A binder for this site on Paenibacillus pullulanase had to cover a chemically mixed surface, where strands and loops placed nonpolar side chains beside charged and polar ones. The problem was to bury the former without depriving the latter of partners.

Target sequence: MEFDYCELELHEPSGLLQISVGCRFVDEPNELYVIVLDAGEDGAVNRLQLMFNGMDCRYAFKAEESEAVLQYVRTSIAETEYASWFKNSLIYYDDNKK

Starting design, an 80-residue helical minibinder: SMMINNIRITLRYIQHMLEQHGPKGELLLEMLQRLLRVVEMFRSRLREAGLRSPEVEEMIEELIEEIEELIEEAERAMRQ

Predicted structure:
Amino acid sequence: MEFDYCELELHEPSGLLQISVGCRFVDEPNELYVIVLDAGEDGAVNRLQLMFNGMDCRYAFKAEESEAVLQYVRTSIAETEYASWFKNSLIYYDDNKK
Amino acid sequence: SMMINNIRITLRYIQHMLEQHGPKGELLLEMLQRLLRVVEMFRSRLREAGLRSPEVEEMIEELIEEIEELIEEAERAMRQ
Repeated sequence: MEFDYCELELHEPSGLLQISVGCRFVDEPNELYVIVLDAGEDGAVNRLQLMFNGMDCRYAFKAEESEAVLQYVRTSIAETEYASWFKNSLIYYDDNKK
Repeated sequence: SMMINNIRITLRYIQHMLEQHGPKGELLLEMLQRLLRVVEMFRSRLREAGLRSPEVEEMIEELIEEIEELIEEAERAMRQ
């Protein structure tokens, strides 16, 4: 999984930071996927979703994949005004476990 | 509206990839054309369901125009 792009958009009514990560899989280098995360000011991530063509893939992220995404996001936002939001991004609820 | 936002996010990623001067204009064009068909199908389904909000119709029209602009950009990239 390779990450090409990270974009941040504050949704002011909800106070959530929408984080979009453009990615490609090594075996599909010509297909562009988007990973979407929603984060609160406390760094709680409550959405981790893989999309293709604007549609949810219902992808089950492995633990190492989730951590890689969060690490990329943390690196990408370090130079932005949202850097402090991810210092404590320790909690993601994994829907695949029940 | 979540569908519209998800497509806009994908369009910004495609635009970023076009700006990287990569030789992938043909693949990006194919993806843009698929997105355009998804948006048109969504509009058709809303109209069949009688959900004809002027606000939603305007958002869809803006999205179609944005996709068409990126299609033109991708076509230019293929000719270089």

Every effect on binding described here came from a computed assessment of a modelled structure, and none was measured. Each variant added mutations to the best binder design so far and was compared with it.

## Variant 1

M3F/L27I was predicted to be helpful and was carried forward. On helix 1, position 3 shifted its glancing contacts from target G54 and M55 to N53 and G54. On helix 2, isoleucine rested against target N30 as leucine had. Such similar contacts did not explain the gain.

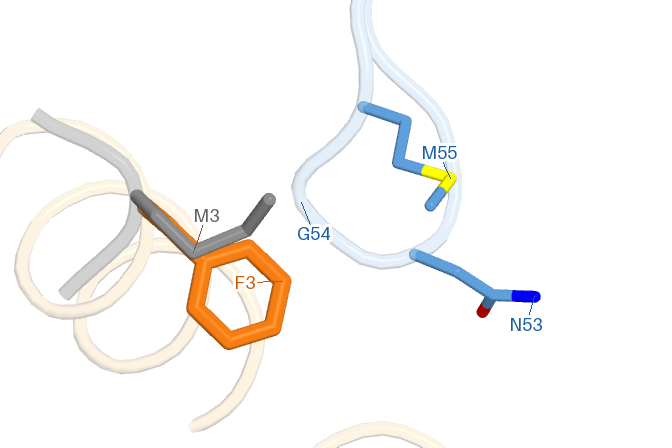
M3F is shown near target N53, G54 and M55, with the old side chain gray, the new one orange and target residues blue. Only one of the repeated predictions is pictured each time, with dashes for its possible hydrogen bonds; the text goes by what most predictions agree on, which may be fewer bonds.

## Variant 2

N6K/M17E underperformed badly in silico, and the binder could not be placed reliably. On helix 1, N6 had contacted target M51 and hydrogen-bonded to the G54 backbone, while M17 had lain against target D4. Glutamate may have repelled that aspartate, though lysine could also have contributed.

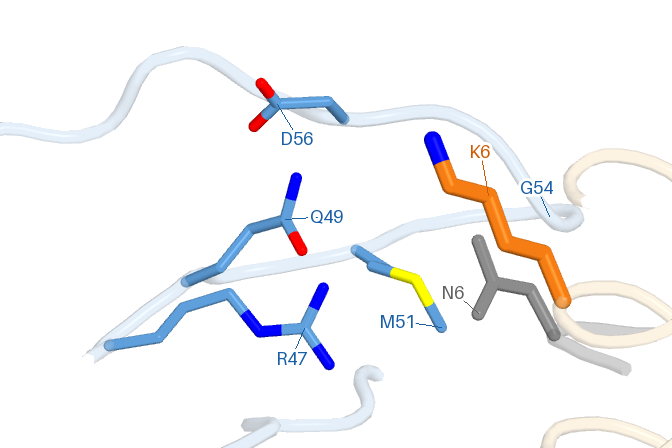
N6K is shown near target R47, M51 and G54.

## Variant 3

N6I/M17K/L35A was predicted to be very harmful, leaving no dependable binding arrangement. Isoleucine could not donate the side-chain hydrogen bond to target G54, position 17 again became charged, and alanine shortened a helix 2 residue that had met target N53. These effects could not be separated.

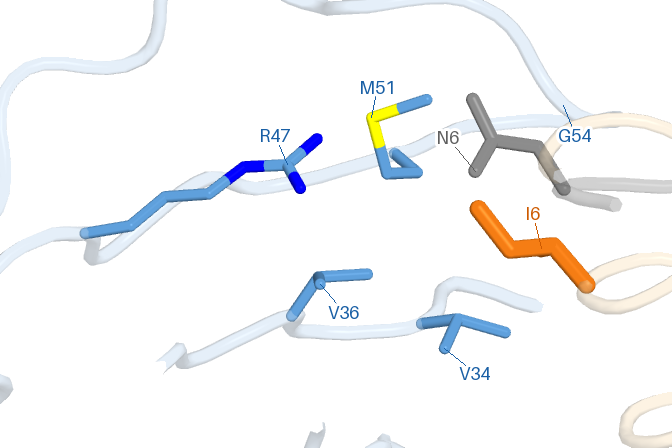
N6I is shown near target V34, M51 and G54.

## Variant 4

N6Q/I7M was predicted to be harmless but offered no advantage and was not retained. Glutamine kept contact with target M51 and G54 without the hydrogen bond, suggesting that this bond was dispensable. Position 7 moved from target G54 to N53. Binder I9 gained packing, while L35 lost it.

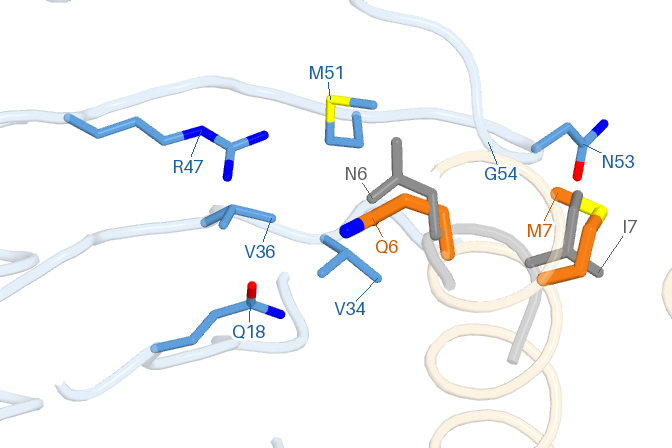
N6Q/I7M is shown near target M51, N53 and G54.

## Variant 5

I9M/M17F underperformed in silico. Position 9 exchanged target V34 for S20 and V36, and position 17 exchanged target D4 for R24 and L32. Both stayed hydrophobic, so shape may have mattered at one or both.

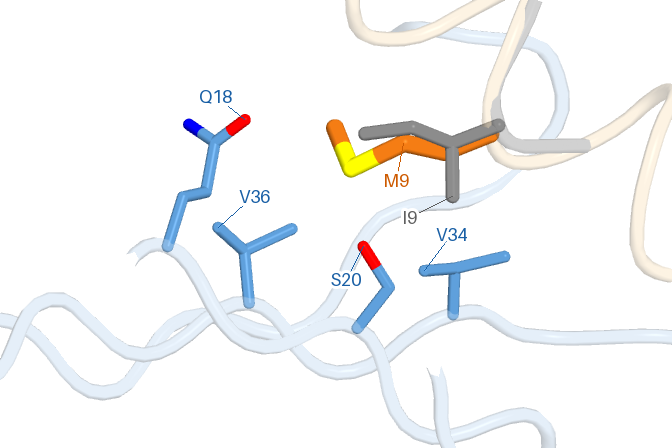
I9M is shown near target S20, V34 and V36.

## Variant 6

I7K/R12I was predicted to be strongly harmful. The binder sat differently, and neither new side chain held a lasting target contact. Losing the salt bridge from binder R12 to target E7 was a plausible cause, as was losing the packing of I7 against target G54.

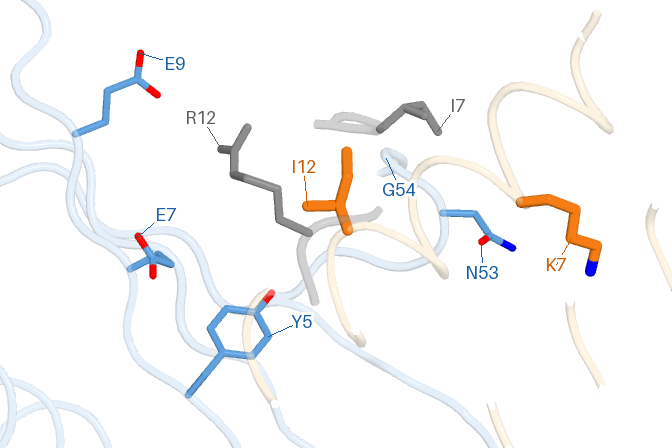
I7K/R12I is shown near target E7, N53 and G54.

## Variant 7

In silico, N6G/M17L outperformed the best design so far and replaced it. Glycine only grazed target M51 and G54, while position 17 traded acidic target D4 for nonpolar L32, a natural partner for leucine. Binder F3, I7 and I9 gained packing against target G54, N53 and S20, respectively. Removing a side chain may have let helix 1 settle better, despite glycine's usual cost to helix stability.

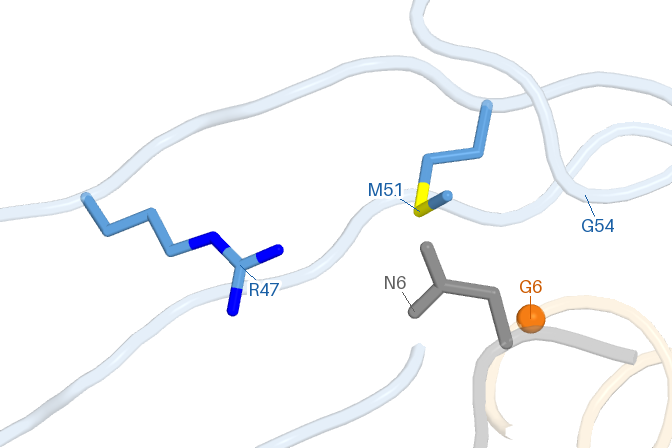
N6G is shown near target R47, M51 and G54.

## Variant 8

F3T/I27S was predicted to be harmful. A hydrogen bond between backbones replaced the ring's packing against target G54, serine scarcely reached target N30, and binder I7 lost target N53. The new bond apparently did not repay the lost packing.

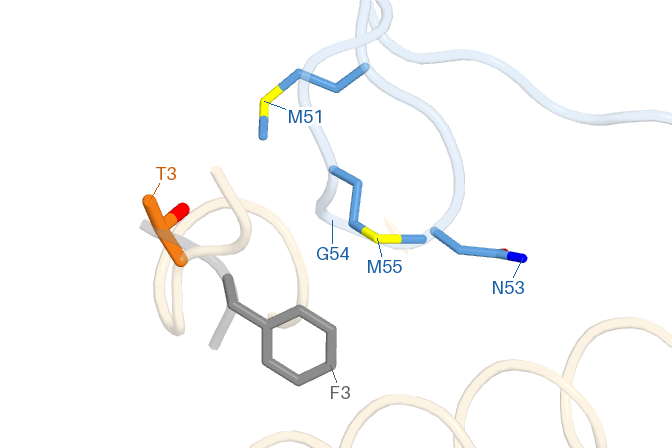
F3T is shown near target N53, G54 and M55.

## Variant 9

M2E/Y13L underperformed severely in silico and yielded no trustworthy placement. Binder M2, in a loop, had only skimmed the target. Y13, however, had nestled among target D4, Y5, G22 and L32, hydrogen-bonding to D4 and the C23 backbone. Loss of its ring and hydroxyl was therefore the likelier cause.

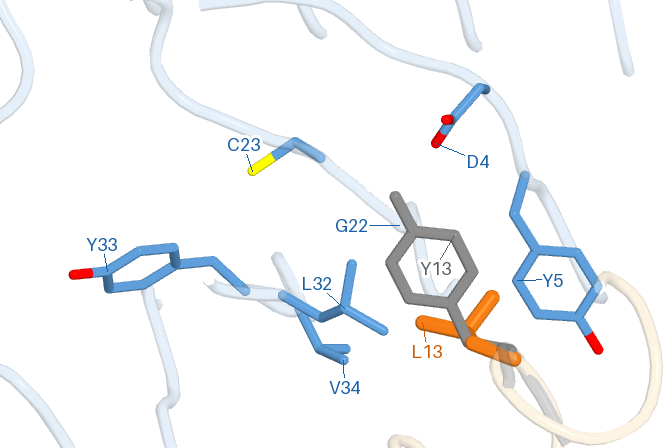
Y13L, laid onto the earlier design's pose, is shown near target D4, Y5, C23 and L32.

## Variant 10

With R12Q/I27L, the design underperformed in silico. Neutral glutamine lost the salt bridge to target E7, and binder F3 and I9 lost packing against target G54 and S20. Position 27 still met target N30, which pointed to the missing charge without ruling out an effect of leucine.

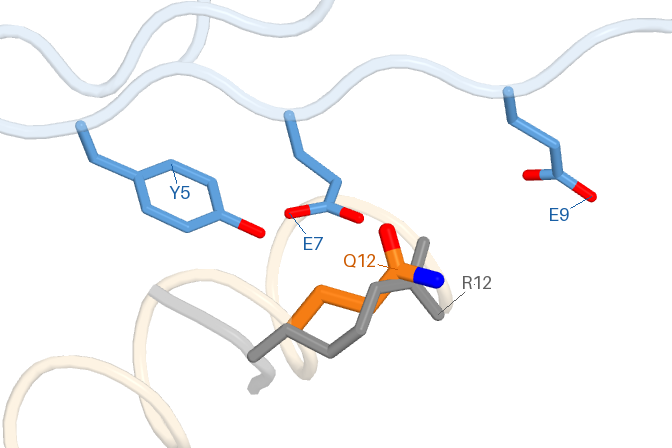
R12Q is shown near target Y5, E7 and E9.

## Variant 11

Y13H/M31K was predicted to be highly harmful, and the binder's placement became uncertain. Histidine was probably too short to reproduce tyrosine's hydrogen bonds to target D4 and C23. Lysine also brought a charge to helix 2 where methionine had covered target N30 and L32.

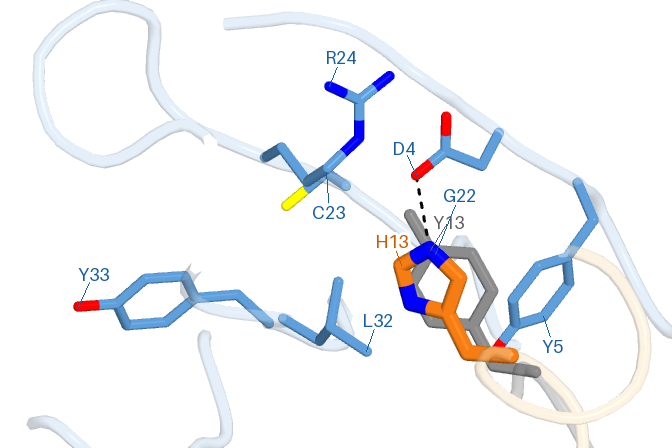
Y13H is shown near target D4, Y5, C23 and L32.

## Variant 12

N5S/R12V underperformed by a wide margin in silico. Serine lost a faint contact with target Q18, valine merely brushed target Y5 and E7, and binder I9 left target S20. Once more, a poorer prediction accompanied loss of the salt bridge.

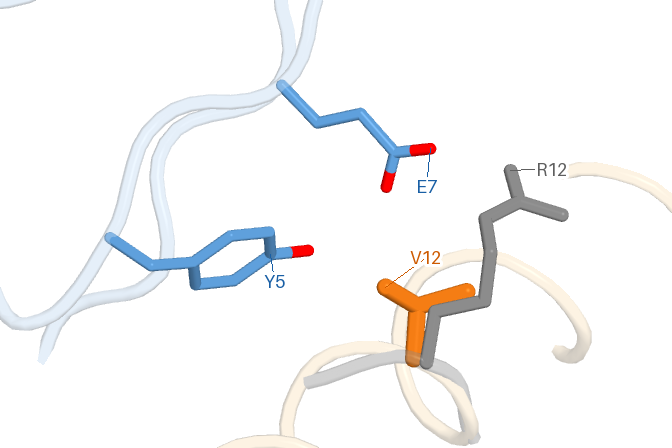
R12V is shown near target Y5 and E7.

## Variant 13

Together, M2E/F3M/T10Q/H16W were predicted to be harmful. Yet glutamate formed a salt bridge with target R47, methionine kept target G54, glutamine hydrogen-bonded to target N53, and tryptophan covered target D4 as well as Y5. The contacts did not account for the loss, although stripping water from polar groups can cost more than their new bonds return.

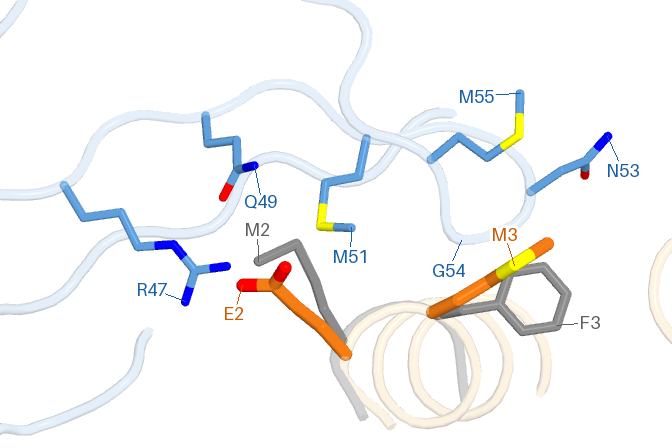
M2E/F3M is shown near target R47, M51 and G54.

## Variant 14

N5F/P23M/E68K was predicted to be helpful and became the best design so far. Phenylalanine lay against target Q18 and V36, where asparagine had hardly reached Q18. In a binder loop, M23 gained contact with target R24. Position 68, on helix 3, made no lasting target contact before or after, so the added packing was the likelier source of improvement.

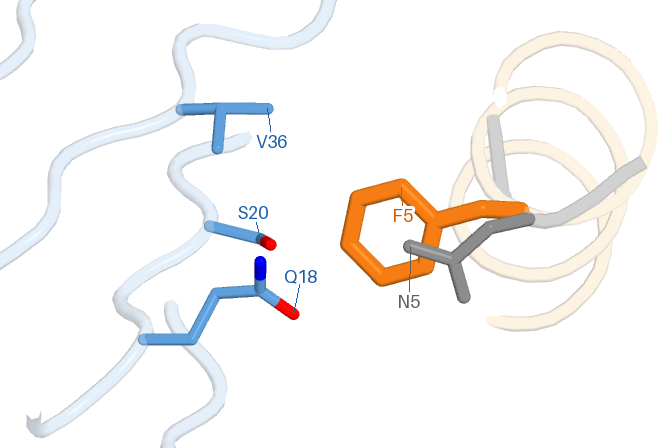
N5F is shown near target Q18, S20 and V36.

## Variant 15

I7M/G22I/M31I/V38I outperformed its parent in silico and was kept. Position 7 narrowed its contacts to target N53, and position 31 to target L32. The larger I38 packed against target N53, which valine had only grazed, while binder position 22 still just skimmed target R24. Binder L17 and M23 additionally reached target D4 and L32, respectively, and R34 hydrogen-bonded to target N53. A closer fit around these target loops may have explained the gain.

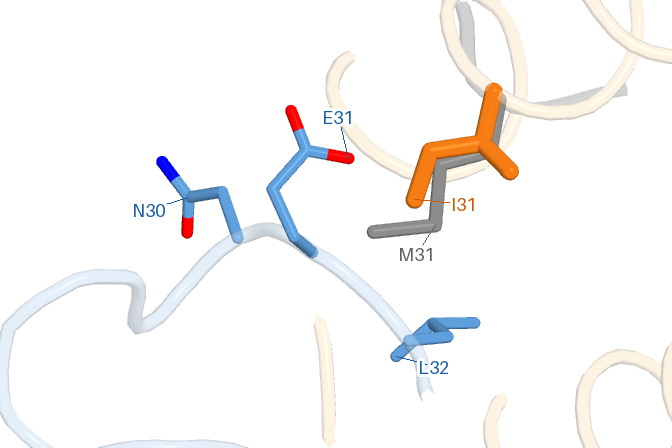
M31I is shown near target N30, E31 and L32.

## Variant 16

T10I/R12T was predicted to be severely harmful, and no reliable complex emerged. Binder T10 had made only marginal contact with target V34, whereas R12 had paired with target E7. Losing arginine fitted the earlier pattern, although added bulk at position 10 could also have mattered.

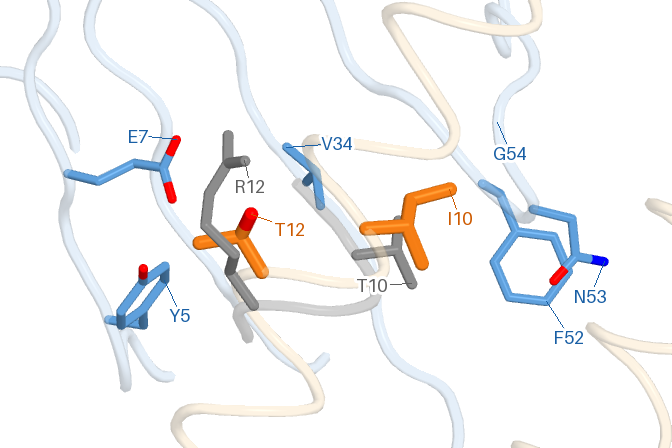
T10I/R12T, laid onto the earlier design's pose, is shown near target E7, V34 and N53.

## What the predictions favored

Variant 15 was the best design overall and far outperformed the starting design in silico, with a confidently modelled interface. It carried M3F/N5F/N6G/I7M/M17L/G22I/P23M/L27I/M31I/V38I/E68K.

Final sequence: SMFIFGMRITLRYIQHLLEQHIMKGEILLEILQRLLRIVEMFRSRLREAGLRSPEVEEMIEELIEEIKELIEEAERAMRQ

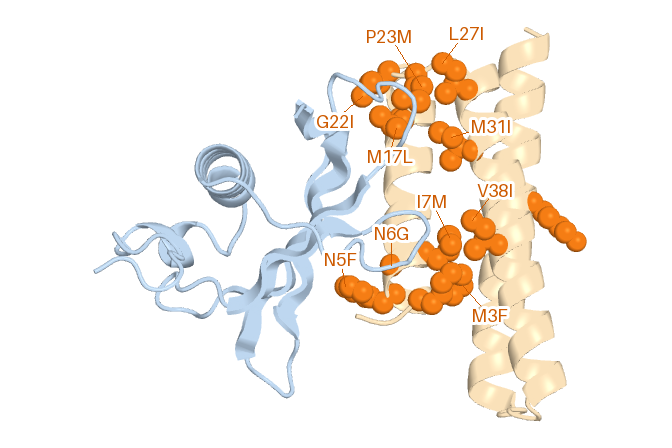
The final complex is shown with the target pale blue, the binder pale orange and side chains that differ from the start as orange spheres.

Because mutations always came in groups, preferences at single positions remained inferences. The predictions favored two polar anchors on binder helix 1: arginine at 12, paired with target E7, and tyrosine at 13, combining ring packing with hydrogen bonds to target D4 and C23. Binder H16 against target D4 and Y5, and R34 against target E31 and N53, supplied further polar contacts.

Around these anchors, the predictions favored hydrophobic side chains: F5 and I9 over the target's strands, L17, M23 and I31 around target L32, I27 at target N30, and F3, M7, L35 and I38 along target N53 and G54. Position 6 needed no side chain. They disfavored variants that replaced R12 or Y13, put charges at positions 6, 7, 17 or 31, or traded the packing at 3 and 27 for small polar residues.